Designing a minibinder for a streptococcal PqqD family protein

The target was a PqqD family protein from Streptococcus. Its binding site combined an exposed strand edge with a neighboring helical surface rich in aromatic side chains. All structures and binding outcomes here came from computer prediction, and none was measured in an experiment.

Target sequence: MAYKISHDIDITEDNGYQVLHRYSDDTYFSLQKDYLFILLSYNGLNNLNDIAKVFSNHKGISINCSLEYVEKVQNYFISERIIFKDENKNHSY

Starting binder, 91 residues: SSADQELLANLLIALPKLRKGKPLSPAEEKAVKIVRAEYIKEKWAEAAAKAAEIRKKGGGEEAQLAGLIIVKITKEEIKEQIEKKIKKLQQ

The binder's short strand, V71 to I73, paired with the target's backbone at S30 and Y28. Just before it, binder I70 nestled among target F29, L31, Y35 and Y76, while the binder's second helix lay across target D14, N15 and Y17. Each round made one or more swaps in the running best, initially this design.

Round 1 tried I73L in the binder's strand. Put simply, the binder was predicted to stick just as before. Both isoleucine and leucine made a backbone hydrogen bond with target Y28, which probably explains the tolerance: that bond does not use the side chain. The swap was not kept.

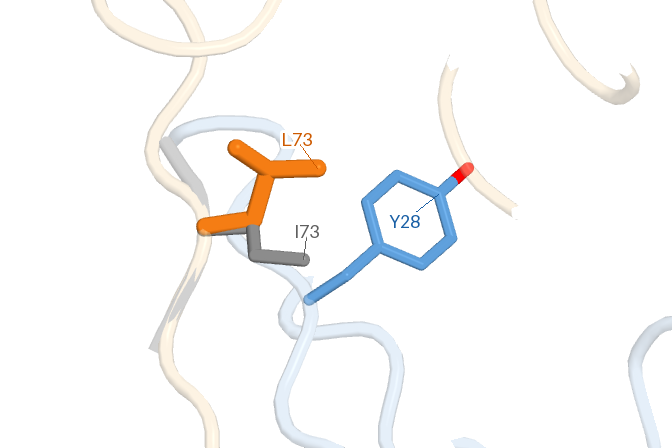
I73L beside target Y28, with the old side chain gray, the new one orange and the target's residues blue. These views use one predicted model apiece and draw its polar contacts as dashes; the text counts only contacts that most of the models share.

Round 2 combined K33H, I34T and R36M in the second helix with Q64K in the third. Placed in the running best, they shifted predicted binding unfavorably. Methionine still leaned on target Y28 but could not replace arginine's salt bridge to target D14, and faint contacts from binder positions 33 and 34 faded. The new lysine reached target K59, G60 and I61. The lost bridge may have outweighed that gain, though no swap was tested alone.

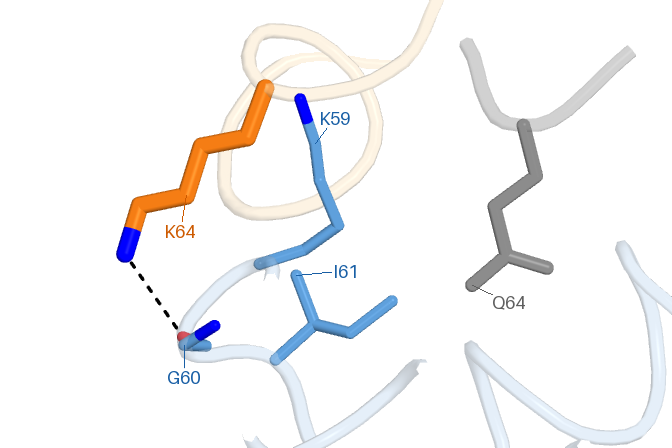
Q64K near target K59, G60 and I61, with the old binder laid onto the new pose.

Round 3 tested K75E, just past the strand in the fourth helix. The model suggested a less potent binder than the running best. Lysine had rested against target D26, and glutamate put a negative charge beside that aspartate, making repulsion the likely cause.

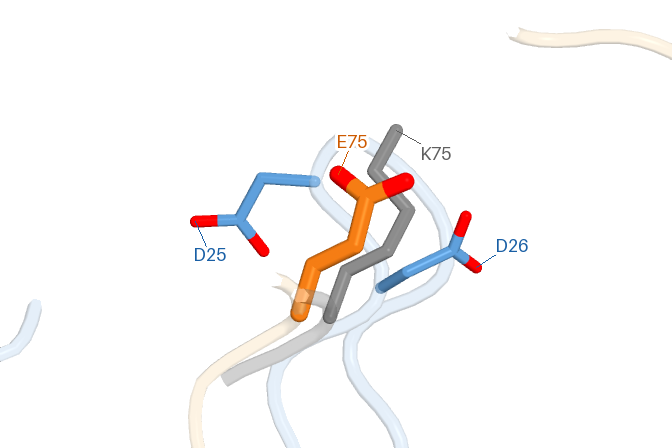
K75E next to target D25 and D26.

Round 4 brought R36E, A37S, E61Q and K75A. Carrying these, the modelled complex appeared far less stable, with no reliable binding arrangement. Binder R36 had paired with target D14, A37 had touched target N15, and K75 had met target D26, whereas E61 had no consistent partner. Removing positive charges from beside both aspartates, and reversing one, plausibly contributed.

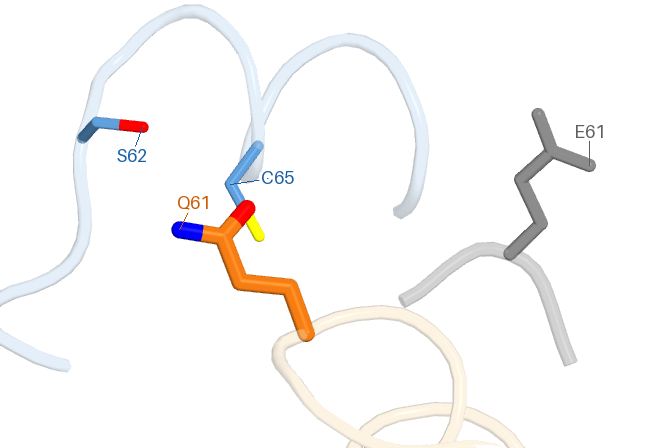
E61Q near target S62 and C65, with the variant laid onto the earlier pose.

Round 5 made the single swap Q64L. Predicted binding strength seemed level with the running best. Glutamine had made no lasting contact from the third helix, while leucine settled against target I61. That hydrophobic touch apparently added little, and the starting design stayed in place.

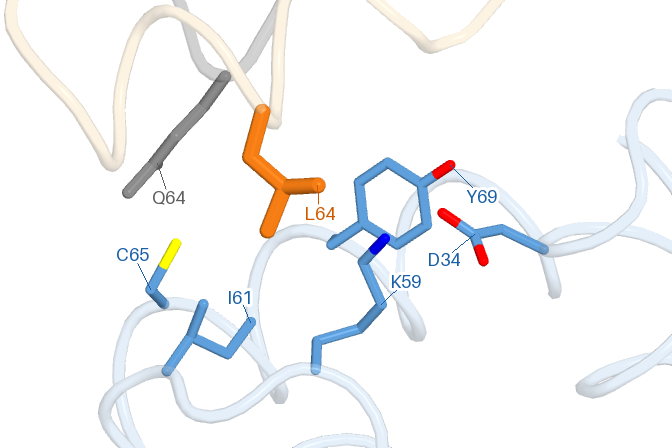
Q64L among target D34, K59, I61, C65 and Y69, with the old binder laid onto the new pose.

Round 6 introduced A37Y, W44K, Q64Y and K72V. In short, the binder was predicted to stick far less tightly, and the model could not place it with confidence. The set put bulk where alanine had met target N15, removed the tryptophan covering target Y17 and S30 to Q32, and deleted the lysine that bridged to target E80. Their separate effects could not be untangled.

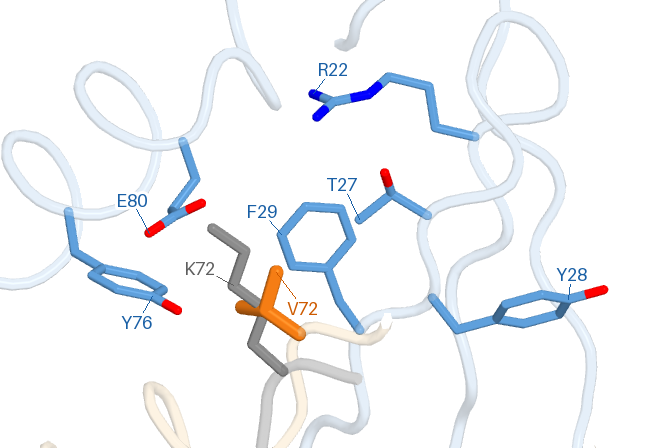
K72V with target R22, T27, Y28, F29, Y76 and E80.

Round 7 grouped W44I, I70M, K72V and I73R. In the running best, these moved predicted binding sharply for the worse, leaving the docking uncertain. Valine again could not offer target E80 a positive charge, and flexible methionine replaced the branched isoleucine in the target's aromatic pocket. Either could have hurt, as could the other swaps.

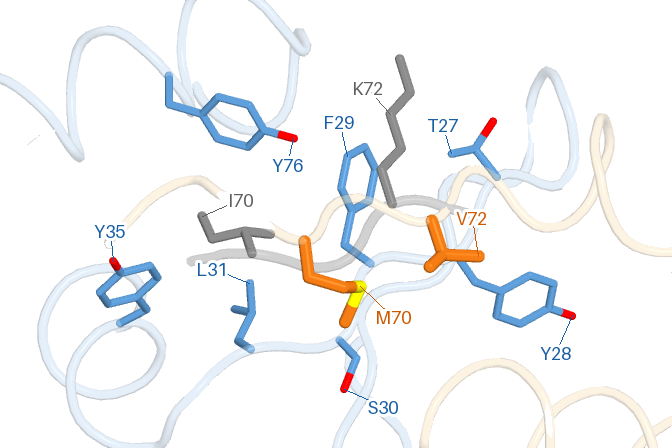
I70M and K72V near target F29, Y35 and Y76, with the variant laid onto the earlier pose.

Round 8 changed only the middle of the binder's strand, with K72E. By the model's estimate, this rendered the binder less potent. Lysine had stretched along target T27 and F29 to pair with E80, despite the nearby positive charge of target R22. Glutamate kept the F29 contact but faced E80 with a like charge, suggesting that the acidic neighbor mattered more than the basic one.

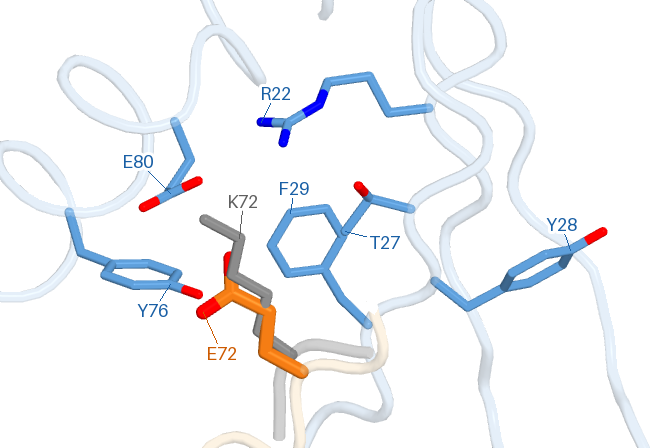
K72E amid target R22, T27, F29 and E80.

Round 9 tried I34M in the second helix. With it, the predicted complex appeared as stable as the running best. Old and new side chains only grazed target N15, so there was probably little to gain or lose. The swap was set aside.

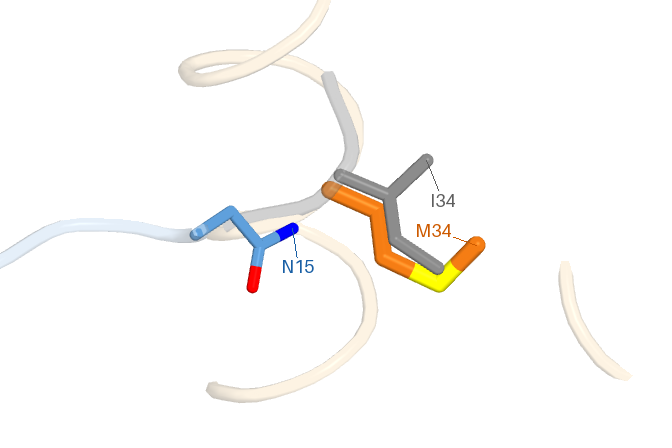
I34M beside target N15.

Round 10 combined A37L, I40V, L65I and T74F. Computed binding strength seemed far lower than for the running best, and no dependable pose emerged. Binder A37 and I40 had fitted against target N15 and Y17, so enlarging one and shortening the other may have unseated the helix. Binder L65 had lacked a regular partner and T74 had only brushed target D26 and T27, but neither could be ruled out.

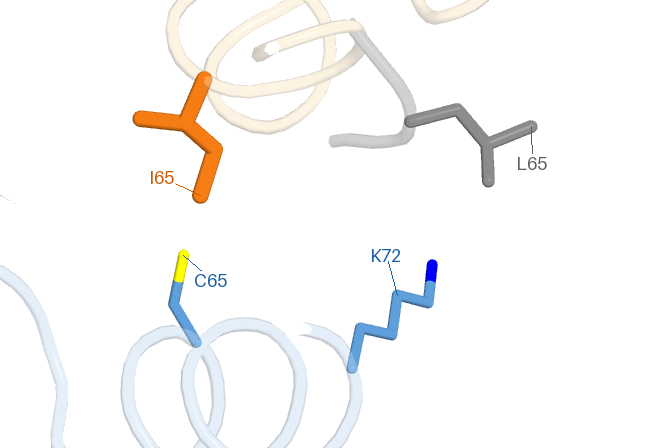
L65I near target C65 and K72, with the variant laid onto the earlier pose.

Round 11 returned to the strand with I73M. Put simply, the binder was expected to hold on just as before. Methionine, like leucine, preserved the backbone bond to target Y28, so this position seemed to accept several hydrophobic shapes. The starting design remained the running best.

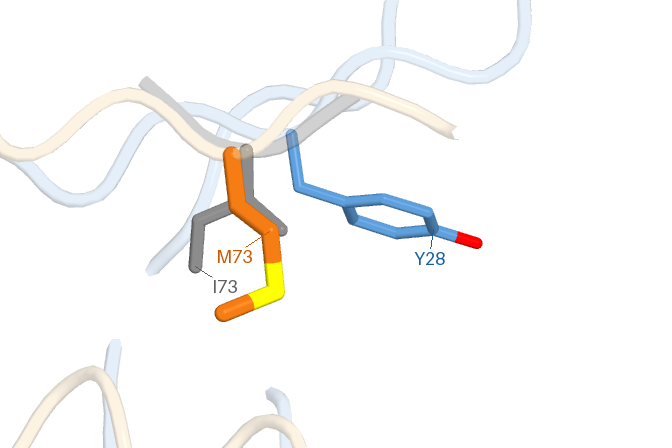
I73M beside target Y28.

Round 12 tested I69H, in the loop leading into the strand. Placed in the running best, it shifted predicted binding favorably and was carried forward. Isoleucine had made a backbone hydrogen bond to target Y35, while histidine only skimmed target S30, Q32 and Y35. Elsewhere, binder I73 now pressed on target Y28 and binder I40 on target S30, though the latter had also appeared in rounds that brought no gain. The contacts did not clearly explain the improvement.

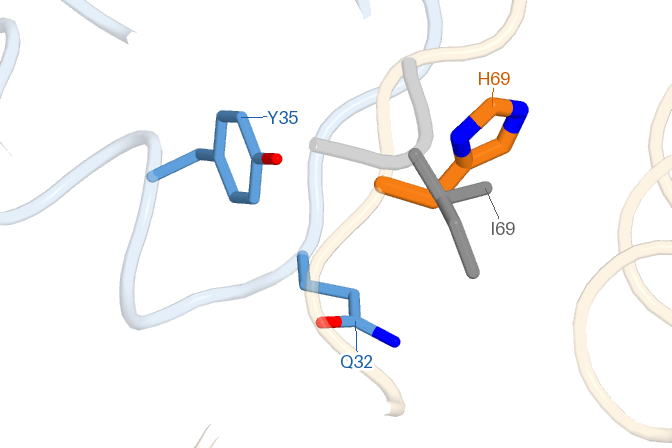
I69H near target Q32 and Y35.

Round 13 added R36H, I40N, I70V and I73K to the H69 design. The model suggested a far less potent binder. Valine kept the same pocket neighbors, and lysine kept both the backbone bond and the packing with target Y28. The visible losses were on the second helix, where histidine gave up target D14 and Y28, and polar asparagine let go of target Y17 and S30. Those losses were the likeliest explanation.

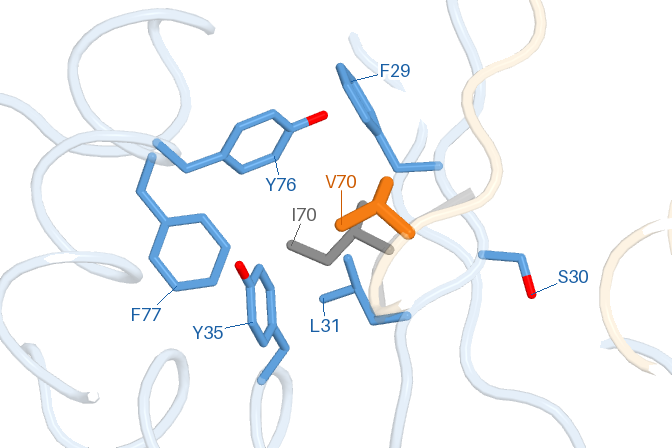
I70V among target F29, S30, L31, Y35, Y76 and F77.

Round 14 made I40M, K41Y, H69V and K75S. Carrying them, the modelled complex appeared less stable than the running best. Binder positions 40 and 41 both lost touch with target Y17, and binder A37 slipped off target N15. Serine still met target D26, but without a positive charge. Valine restored the backbone bond to target Y35, which evidently could not offset the set's other effects.

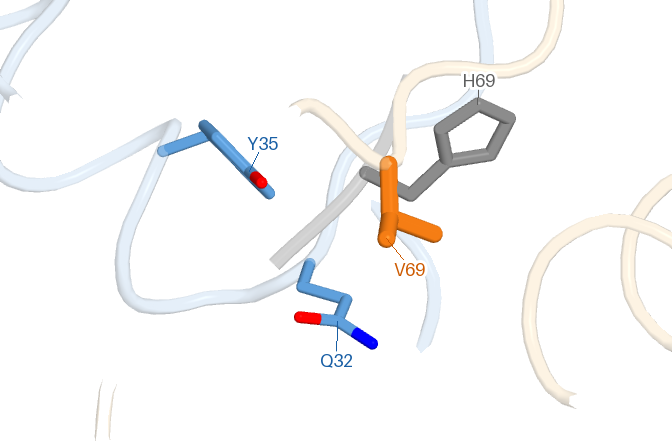
H69V near target Q32 and Y35.

Round 15 tried W44E alone, in the second helix. Predicted binding strength seemed level with the running best, and the swap was not adopted. Glutamate lost tryptophan's packing on target S30, L31 and Q32, yet still touched Y17 and hydrogen bonded to S30. Despite its broad footprint, the large ring appeared dispensable.

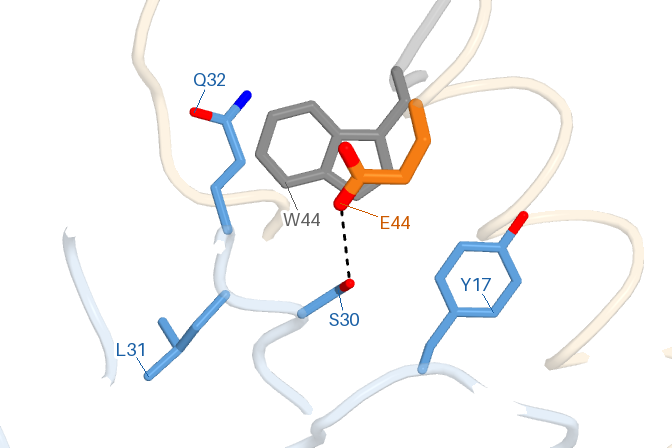
W44E with target Y17, S30, L31 and Q32.

Round 16 combined I40L, E61M, I70R and K72R. Simply put, the binder was predicted to stick far less tightly, with no trustworthy placement. In the running best, binder E61 had been hydrogen bonding to target S62, which methionine's side chain could hardly imitate. I40L and K72R were chemically modest, but I70R aimed a charge at the target's hydrophobic pocket, making it the leading, though unisolated, suspect.

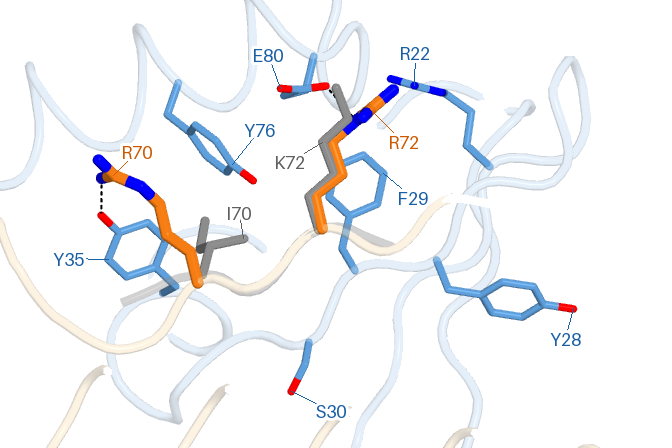
K72R and I70R near target R22, F29, Y35, Y76 and E80.

Round 17 joined W44E with Q64R, L65Y and G67Y, in and just after the third helix. Together they shifted predicted binding favorably, and all were kept. Binder L65 had by then been resting on target F55 and Y69, and the larger tyrosine also reached target I61 and C65. Binder E44 hydrogen bonded to target Q32, Y67 brushed target Y69, and R64 sat near the like-charged target K59. Binder A66 and L68 also gained contact with target K72. Broader packing on the target's helices may have driven the gain, but no single swap could be credited.

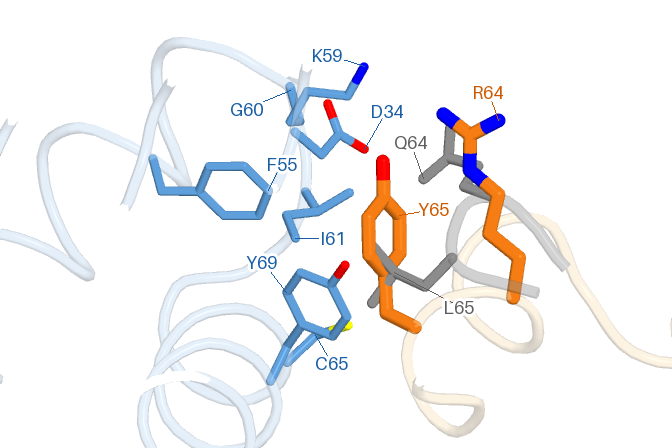
L65Y and Q64R with target F55, K59, I61, C65 and Y69.

The overall best therefore carried W44E, Q64R, L65Y, G67Y and I69H. It was predicted to bind far better than the start, with a confidently modelled interface.

Final binder: SSADQELLANLLIALPKLRKGKPLSPAEEKAVKIVRAEYIKEKEAEAAAKAAEIRKKGGGEEARYAYLHIVKITKEEIKEQIEKKIKKLQQ

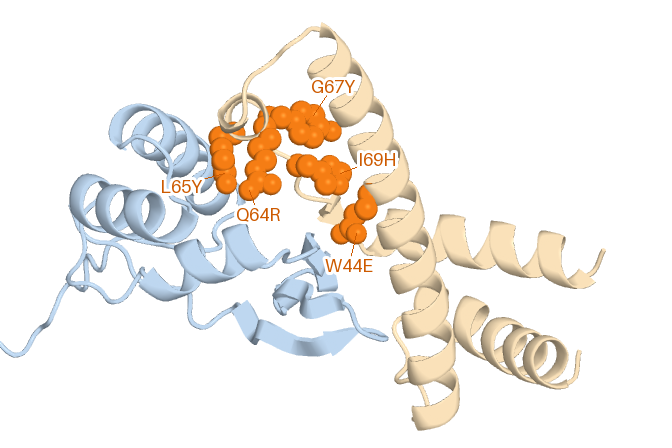
The final complex, with the target pale blue, the binder pale orange and the changed side chains as orange spheres.

The predictions favored a binder whose strand paired with target Y28 and S30, preceded by a hydrophobic residue like I70 against target F29, Y35 and Y76. They favored positive side chains facing the target's acids: binder K72 at E80, K75 at D26 and, on less direct evidence, R36 at D14. The best design also kept small A37 and hydrophobic I40 against target Y17, had histidine at binder position 69, and spread Y65 over target F55, I61, C65 and Y69. Binder positions 34, 44 and 73 tolerated some variety. The clearest thing to avoid was a negative charge at binder position 72 or 75, while the combined swaps also cautioned against a charge at 70 and against loosening the second helix from target D14 and Y17.